The target was a two-component regulator histidine sensor kinase from Caballeronia.

Target sequence: MMFLFVEDDENVAAAFAELAASLGHRADIARTGGEALQMAGQTRYDTVFMDIGLPDMDGRKLCEYIRCAGASNDACIVAVTGNQDFDAATSVQFDGCLRKPVTASQLTGTIDRC

Starting nanobody, numbered sequentially along the chain: QVQLQESGGGLVQPGGSLRLSCAASGFIFNLYAMSWVRQAPGEGREWVSDISHLGKKTYYADSVKGRFTIARDNVKNTLYLLMDSLKSDDTAVYYCARSFFNPNFETVFDYWGQGTQVTVSS

Backbone model:
């Protein structure tokens, strides 16, 4: 499967890419909402994992933009959030929500739900 | 303000069919996944089916798989549940809802309709 991981922390992003590869999937990394829009507009991703707190935009706005147009407009979009601060009201716009760090079981469970 | 209004319920004999509708307003419908949930008398609410925001992916509880079909019309802002081969066990109030999965992979619902009664009398 083709994943897009939107995360500004390079170490977190690299860990996700290695996890995806170990499970036989491919992951691209965007460090900003602007990068993510460009990449999702040009490449069809099956699933987008995104941090809500991106440096340049609200992840909920990013979700809306990806769903409105472009190559990934039918992608499953999953918020990745810090522990403790899960908020169902701000998360419902996404298809799902995960806590950091993303584990192999969480990635597999997400694929089954998406 | 988000509003979900179900219709199309009624009384039907076993083996019969019904089509439920849910009219959505107050939000951009095609940005959200939608679900059907039912509640039988004296029981908790039971998830029935999910549909992705563009309608390309659909999911069903094992108890309804092969008999029920979820669909959506994003032009008319309407969610549907086509129910075939109805059984007495399908008797329930049916709700449409906006949904997502939480970190434990449980479906969470933020807005519900008022429900429509489906009665399958044997």
């Amino acid at each position: 499967m083709m994943f897009l991981f939107v995360e500004d922390d390079e170490n977190v992003a690299a860990a996700f890419a290695e996890l995806a590869a170990s499970l036989g999937h491919r992951a691209d990394i965007a460090r900003t909402g602007g990068e993510a829009l460009q990449m999702a507009g040009q490449t069809r991703y099956d699933t987008v994992f995104m941090d809500i707190g991106l440096p340049d935009m609200d992840g909920r706005k990013l979700c809306e933009y990806i769903r409105c147009a472009g190559a990934s407009n039918d992608a499953c979009i999953v918020a990745v959030t810090g522990n403790q601060d899960f908020d169902a009201a701000t998360s419902v716009q996404f298809d799902g929500c995960l806590r950091k760090p993303v584990t192999a079981s969480q990635l597999t469970g997400t694929i089954d739900r998406c | 303000q988000v509003q979900l209004q179900e219709s199309g319920g009624g009384l039907v004999q076993p083996g019969g069919s019904l089509r439920l509708s849910c009219a959505a307003s107050g939000f951009i419908f095609n940005l959200y996944a939608m679900s059907w949930v039912r509640q039988a008398p004296g029981e908790g609410r039971e998830w029935v089916s999910d549909i992705s925001h563009l309608g390309k992916k659909t999911y069903y509880a094992d108890s309804v798989k092969g008999r029920f079909t979820i669909a959506r019309d994003n032009v008319k802002n309407t969610l549907y549940l086509l129910m075939d081969s109805l059984k007495s066990d399908d008797t329930a109030v049916y709700y449409c809802a906006r949904s997502f999965f939480n970190p434990n992979f449980e479906t969470v619902f933020d807005y519900w309709g008022q429900g429509t009664q489906v009665t399958v009398s044997s």

All structures and binding effects described here were computed, and it would take experiments to confirm them.

## Mutant 1: H53R

In the nanobody's CDR2 loop, His53 lay against target Arg67 and Asp74 and hydrogen-bonded to the backbone of Asn73. Changing it to arginine was predicted to impair binding. The mutant had no reliable bound structure, though a positive charge beside Arg67 was a plausible cause.

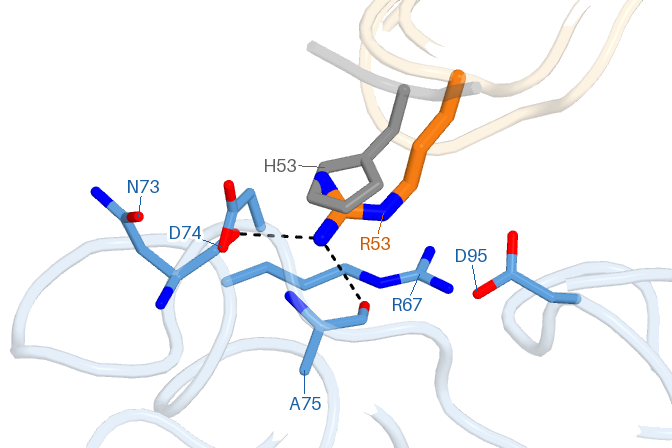
H53R, with the old side chain in gray, the new one in orange, and target residues including Arg67, Asn73 and Asp74 in blue. The close-ups each come from a single predicted structure, whose polar contacts are dashed; only those that persist from model to model count as bonds in the text.

## Mutant 2: Y32F

This change removed the hydroxyl from CDR1 Tyr32, which rested on target Val92 and Gln93. The calculation strongly disfavored it, and the mutant's placement was uncertain. The hydroxyl had made no hydrogen bond to the target, so the contacts did not explain the loss.

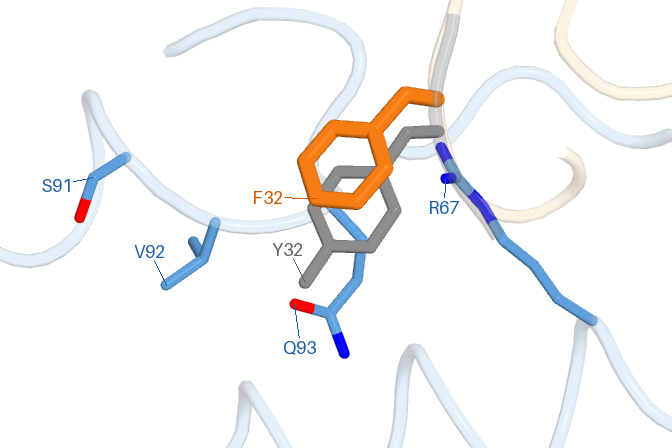
Y32F beside target Arg67, Ser91, Val92 and Gln93.

## Mutant 3: F101W

Phe101 in CDR3 touched target Val78, Asp95, Gly96, Thr110, Arg113 and Cys114, while its backbone paired with those of Asp95 and Cys97. With tryptophan here, the nanobody was expected to be a stronger binder, and it became the parent sequence.

Trp101 kept the backbone pairing, gave up Cys114, and gained packing against target Cys97 and Leu98 plus a hydrogen bond to the Asp95 backbone. Binder Phe105 also settled against target Arg113. The larger indole ring probably filled this site better, and it offered an NH donor that phenylalanine lacks.

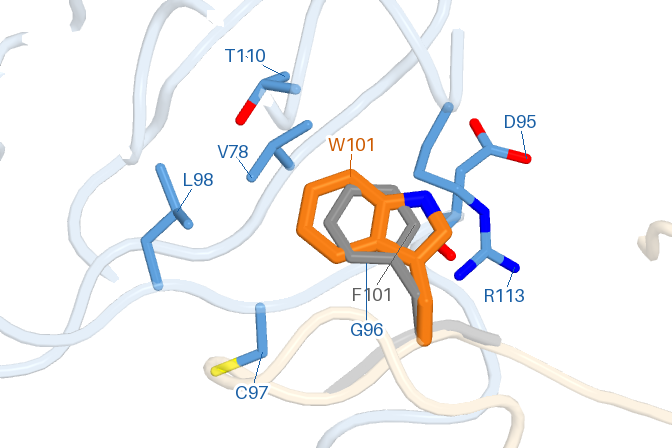
F101W among target Val78, Asp95, Cys97, Leu98 and Arg113.

## Mutant 4: F105R and D110L

Both changes fell in CDR3, where Phe105 covered target Leu98, Gln106, Gly109, Thr110 and Arg113, and Asp110 touched target Val92. The mutant came out far behind in the prediction, without a dependable pose. Trading an aromatic ring for a positive charge near Arg113 may have hurt, but the two effects could not be separated.

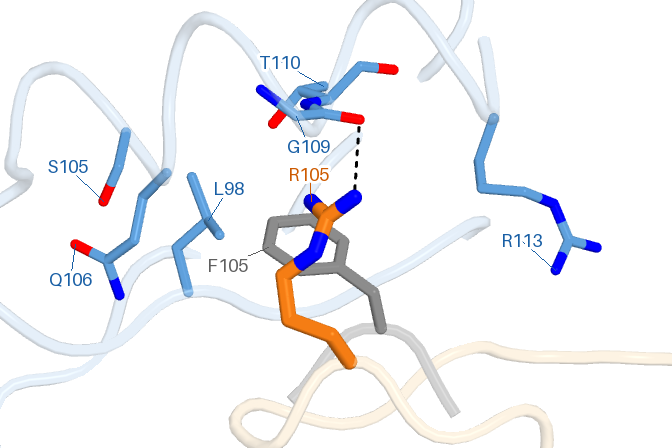
F105R with target Leu98, Gln106, Gly109, Thr110 and Arg113.

## Mutant 5: H53R and N102D

Arginine again replaced binder His53 beside target Arg67 and Asp74, while aspartate replaced CDR3 Asn102, which touched target Phe86. Together they were predicted to impair binding severely. No trustworthy complex emerged, and either new charge could have contributed.

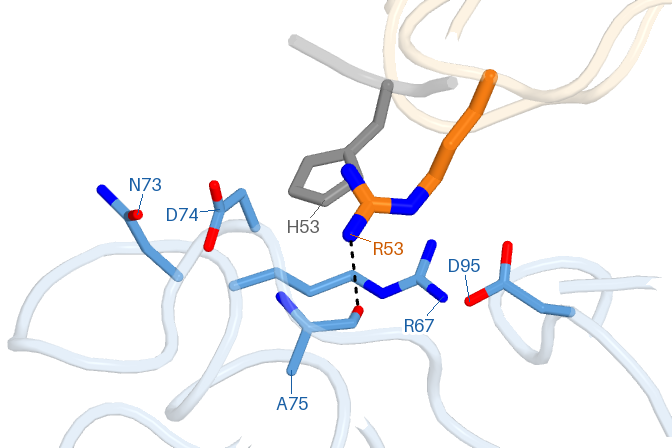
H53R near target Arg67, Asn73, Asp74 and Asp95.

## Mutant 6: H53E

Glutamate put a negative charge where binder His53 had met target Arg67, Asn73 and Asp74. This mutant was expected to be a much weaker binder and could not be placed with confidence. With both charges disfavored, a largely neutral histidine seemed better suited to sitting beside both a positive and a negative target residue.

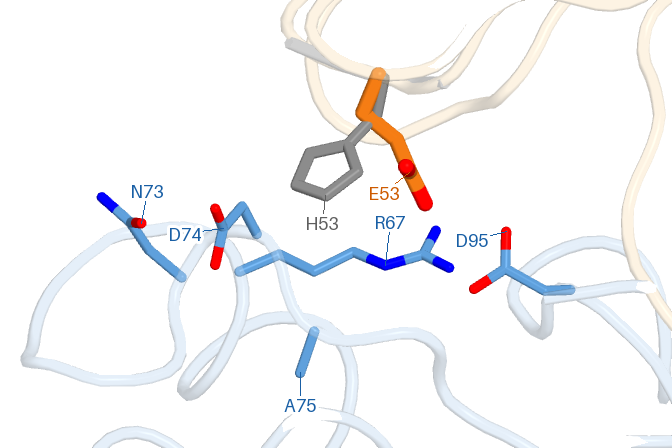
H53E laid onto the parent's pose, with target Arg67, Asn73 and Asp74.

## Mutant 7: L31R and W101T

Leu31 in CDR1 touched target Glu64 and hydrogen-bonded through its backbone to Arg67, while binder Trp101 filled the site around target Val78 and Gly96. Changing them to arginine and threonine was heavily disfavored by the calculation. The new contacts were unresolved. Threonine was probably too small to stand in for the indole, although L31R may have shared the blame.

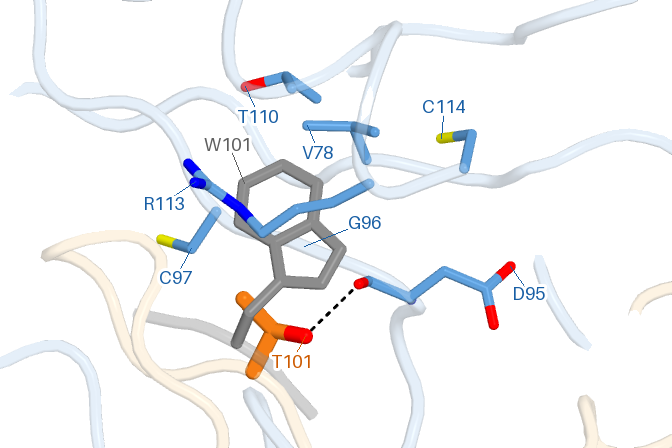
W101T among target Val78, Asp95, Gly96 and Cys97.

## Mutant 8: W101G and F105Y

Here binder Trp101 lost the side chain that reached target Val78 and Leu98, and binder Phe105 gained a hydroxyl beside the target helix carrying Gly109. The pair came out far behind in the prediction, with no convincing bound arrangement. Glycine could have emptied the tryptophan site and loosened CDR3, but its effect was not isolated.

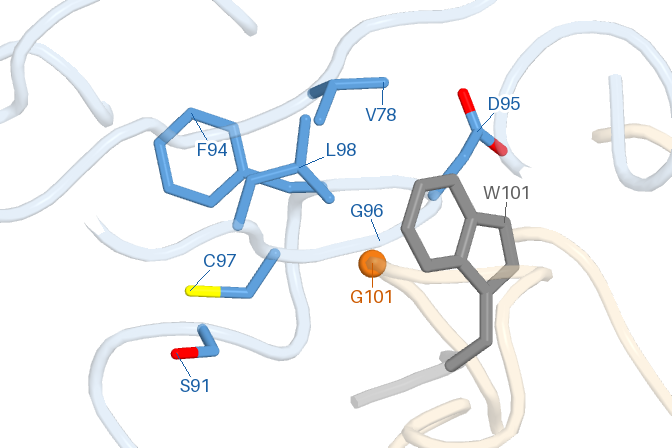
W101G laid onto the parent's pose, with target Val78, Asp95, Cys97 and Leu98.

## Mutant 9: Y59L

Tyr59 in CDR2 hydrogen-bonded to the backbone of target Cys114. Leucine in its place was predicted to improve binding, so Y59L joined F101W in the parent sequence.

Leu59 lost that hydrogen bond and leaned against target Arg113 instead. Arginine has a hydrocarbon stem beneath its charged tip, and nonpolar packing there may have been worth more than a polar bond that had to compete with water.

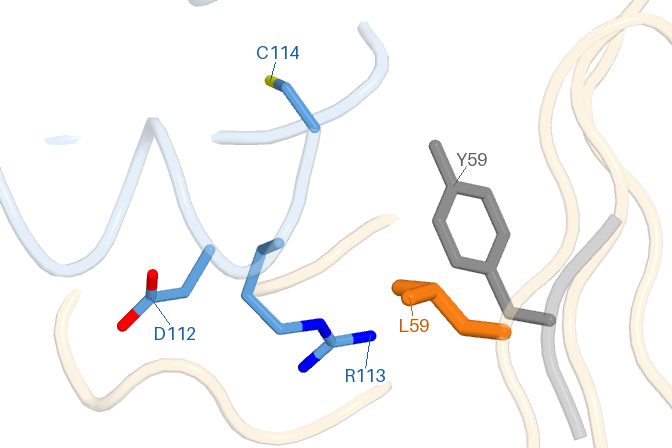
Y59L beside target Asp112, Arg113 and Cys114.

## Mutant 10: L54S and W101T

Small polar residues replaced CDR2 Leu54, which lay on target Asn73 and Asp74, and binder Trp101, which lay along target Asp95 and Gly96. The result was expected to be a far weaker binder. Its pose was unreliable, but lost nonpolar packing at either position was a reasonable explanation.

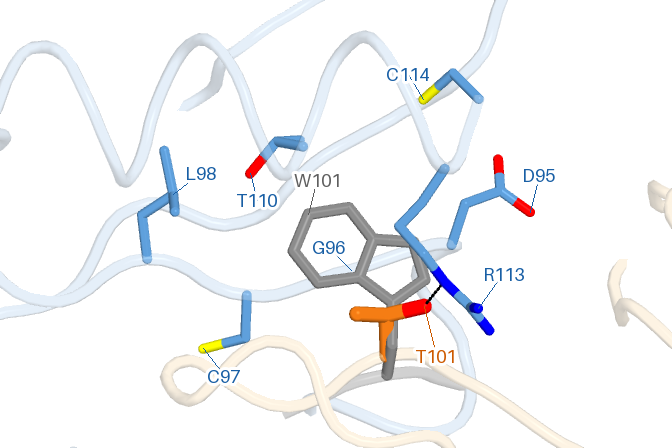
W101T with target Asp95, Gly96, Leu98 and Thr110.

## Mutant 11: N102D

In this parent sequence, binder Asn102 only grazed target Cys97. Changing it to the similarly shaped aspartate was strongly disfavored by the calculation.

Asp102 grazed Cys97 too. Elsewhere, binder Arg98 lost contact with target Val92, while binder Lys57 and Phe100 picked up target Cys114 and Asp95, respectively. These shifts did not readily explain so large a drop. One possibility was the cost of bringing an unpaired charge to the interface.

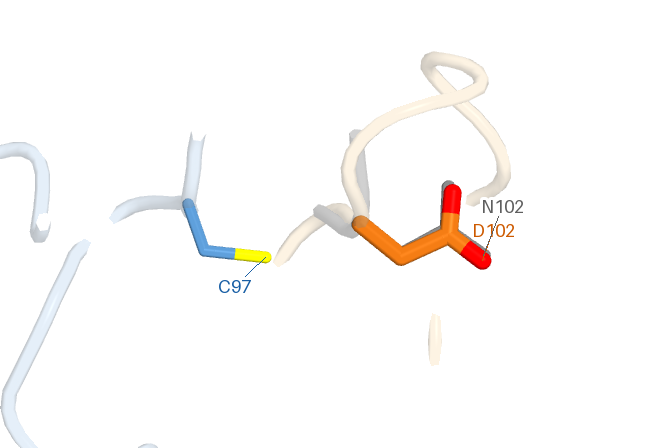
N102D next to target Cys97.

## Mutant 12: L31N and F105Y

Binder Leu31, next to target Glu64, became asparagine, and binder Phe105, on target Leu98, Gln106, Gly109 and Arg113, became tyrosine. The combination was predicted to impair binding greatly.

Asn31 kept the backbone hydrogen bond to target Arg67 but lost Glu64. Tyr105 exchanged packing on Gln106 for a hydrogen bond to its backbone. The added polarity apparently failed to repay the lost packing, though neither change could be singled out.

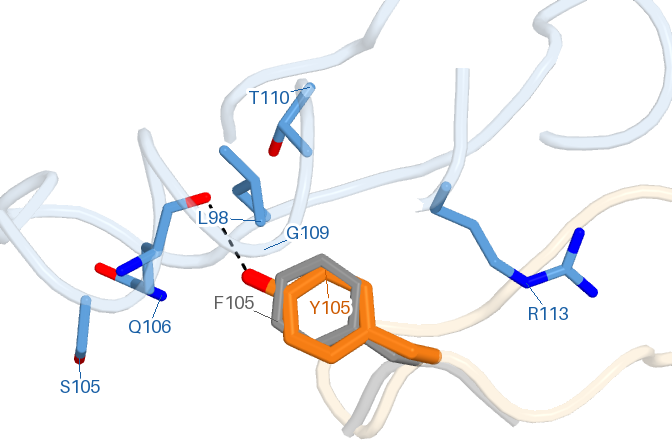
F105Y against target Leu98, Gln106, Gly109 and Arg113.

## Mutant 13: W101T and D110V

Threonine at binder Trp101, in the site lined by target Val78 and Leu98, was now paired with valine at binder Asp110, which touched target Ala88 and Val92. This mutant fell far behind in the prediction and had no clear pose. Every pairing with W101T had fared similarly, which suggested, without proving, that losing the indole was the common problem.

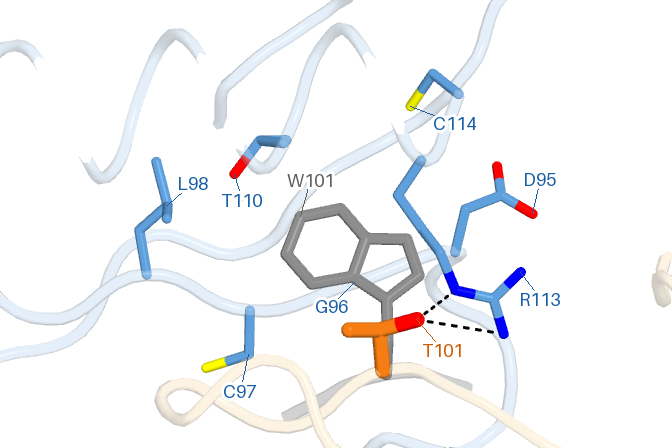
W101T near target Asp95, Cys97, Leu98 and Arg113.

## Mutant 14: W101F

This change returned binder Trp101 to phenylalanine, removing the indole that touched target Leu98 and bonded to the Asp95 backbone. A much weaker binder was expected, and its contacts could not be established. The result agreed with mutant 3: an aromatic ring alone seemed to offer less than tryptophan's size and hydrogen bond donor.

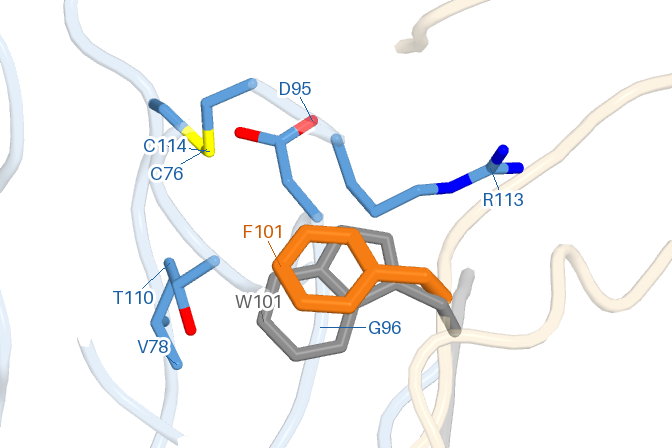
W101F among target Val78, Asp95, Gly96, Thr110 and Cys114.

## Mutant 15: H53R

Binder His53, still against target Arg67 and Asp74, was changed to arginine in the updated parent sequence. The calculation again disfavored it.

This time the contacts were visible. Arg53 hydrogen-bonded to the backbones of target Asn73 and Ala75, but lost its packing on Asp74 and brought its charge close to Arg67. Binder Lys56 also approached the like-charged target Arg44. Binder Leu31, Tyr32 and Leu54 lost contact with target Glu64, Gln93 and Asn73, respectively. Repulsion and disturbed neighbors probably outweighed the packing gained elsewhere.

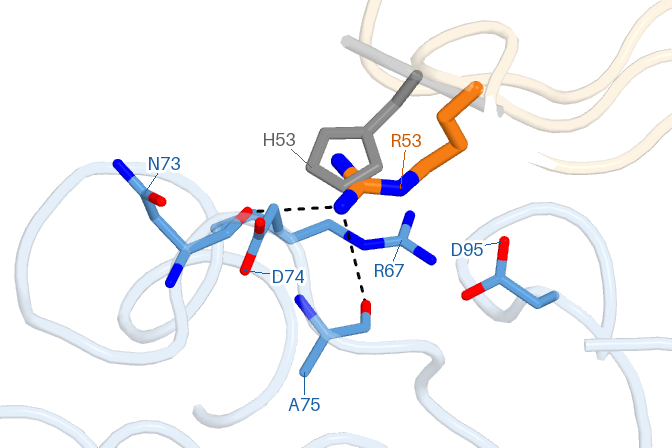
H53R with target Arg67, Asn73, Asp74 and Ala75.

## Mutant 16: E106W

Glu106 in CDR3 made only glancing contact with target Arg113. Tryptophan there was predicted to impair binding sharply, and no reliable complex was obtained. So light a contact explained little, although the change could have removed a longer-range attraction to Arg113 or crowded the loop.

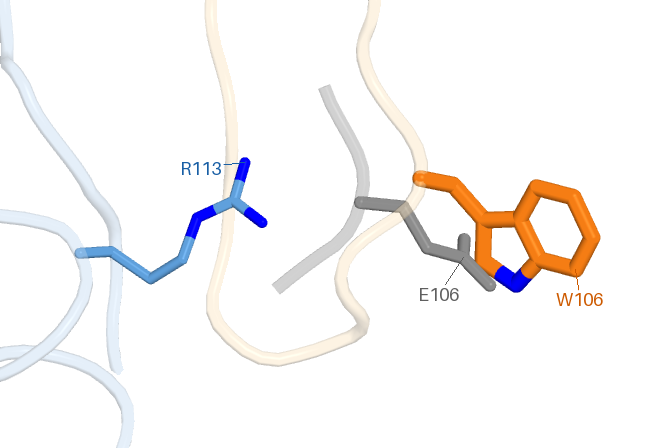
E106W beside target Arg113.

## Mutant 17: L31H and S52R

Histidine replaced binder Leu31, beside target Glu64, and arginine replaced CDR2 Ser52, which had no consistent target contact. The mutant came out ahead in the prediction, and both changes entered the parent sequence.

His31 lay against target Glu64 and Arg67 and kept the backbone hydrogen bond to Arg67. Arg52 formed a salt bridge with target Asp95, hydrogen-bonded to the backbones of Asp74 and Ala75, and touched Cys76. It too sat near Arg67, but the acidic partner may have offset that repulsion. Binder Lys57 and Phe100 also gained contact with target Cys114 and Cys97, respectively. Neither change was tried alone, so the credit belonged to the pair.

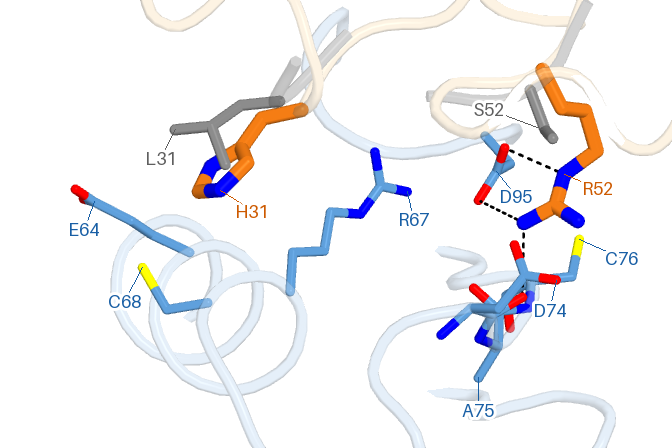
L31H and S52R with target Glu64, Arg67, Asp74, Ala75, Cys76 and Asp95.

## Mutant 18: F105R

Binder Phe105 spanned target Leu98 and the helix from Gln106 to Arg113. Arginine, now introduced on its own, was strongly disfavored by the calculation.

Arg105 retained only the Gly109 contact and the backbone hydrogen bond to Arg113. Binder Phe100 and Trp101 both lost packing on target Cys97, and Trp101 also lost Leu98. The ring seemed to help seat the neighboring part of CDR3.

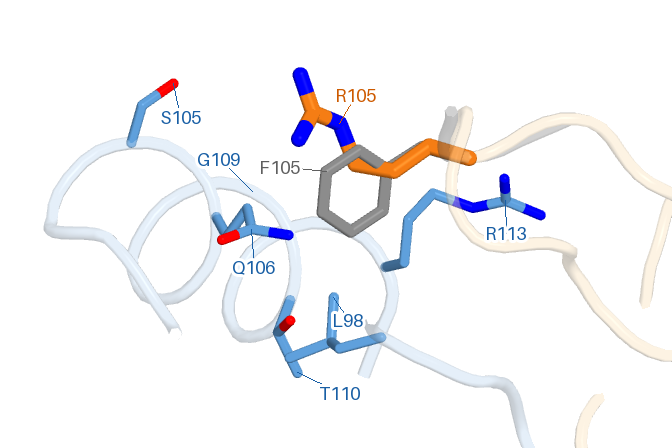
F105R facing target Leu98, Gln106, Gly109 and Arg113.

## Mutant 19: F105I

Isoleucine offered a smaller, branched, nonpolar substitute for binder Phe105 on that same target surface. It was expected to give a far weaker binder.

Ile105 held on to target Gly109 and Arg113 but no longer reached Leu98, Gln106 or Thr110. Binder Phe100 and Trp101 lost packing on target Cys97, as did binder Pro103 on target Leu98. Being hydrophobic was apparently insufficient without the reach of a broad, flat ring.

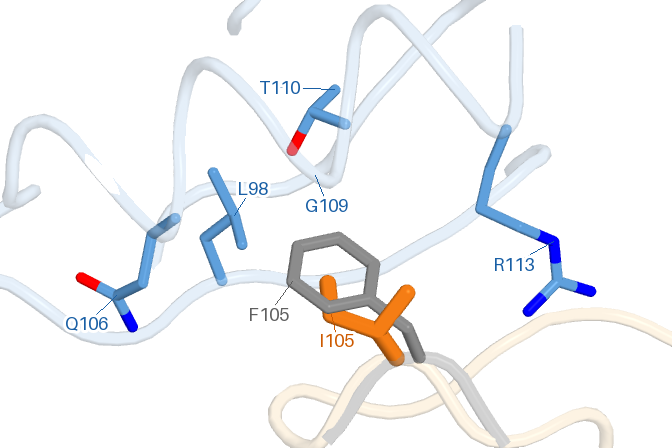
F105I with target Leu98, Gln106, Gly109, Thr110 and Arg113.

## What the predictions favored

The best design was mutant 17, which carried L31H, S52R, Y59L and F101W. It came out far ahead of the starting nanobody in the prediction, with moderate confidence in its modelled interface.

Final sequence: QVQLQESGGGLVQPGGSLRLSCAASGFIFNHYAMSWVRQAPGEGREWVSDIRHLGKKTLYADSVKGRFTIARDNVKNTLYLLMDSLKSDDTAVYYCARSFWNPNFETVFDYWGQGTQVTVSS

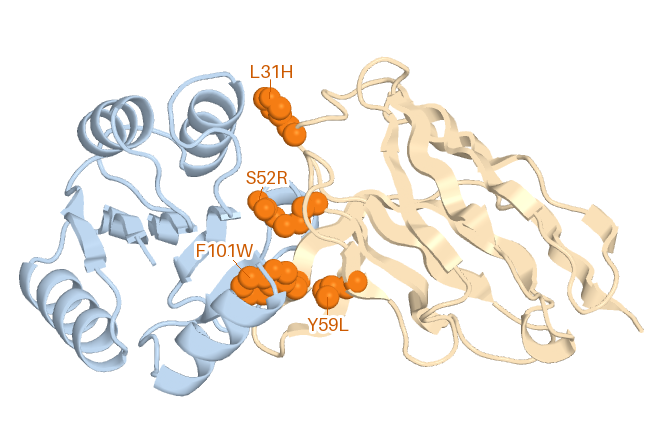
The whole final complex, with the target in pale blue, the binder in pale orange, and side chains that differ from the start as orange spheres.

The predictions favored an aromatic CDR3 laid across target residues Asp95 to Leu98 and the adjacent helix. Binder position 101 did best with tryptophan, which combined broad packing with hydrogen bonds to the target backbone, and position 105 did best with phenylalanine. Binder Phe100 and Pro103 extended this surface but were never varied.

Around that core, the calculation preferred a binder with tyrosine at 32, histidine at 53 and leucine at 59 against target Arg113. It also favored His31 together with Arg52, whose long, positive side chain reached target Asp95.

The binder changes to avoid were smaller side chains at 101, arginine or isoleucine at 105, either charge at 53, and loss of the hydroxyl at 32. Binder Asn102 and Glu106 were also best kept, since the changes tried there carried large predicted costs even though both residues scarcely met the target.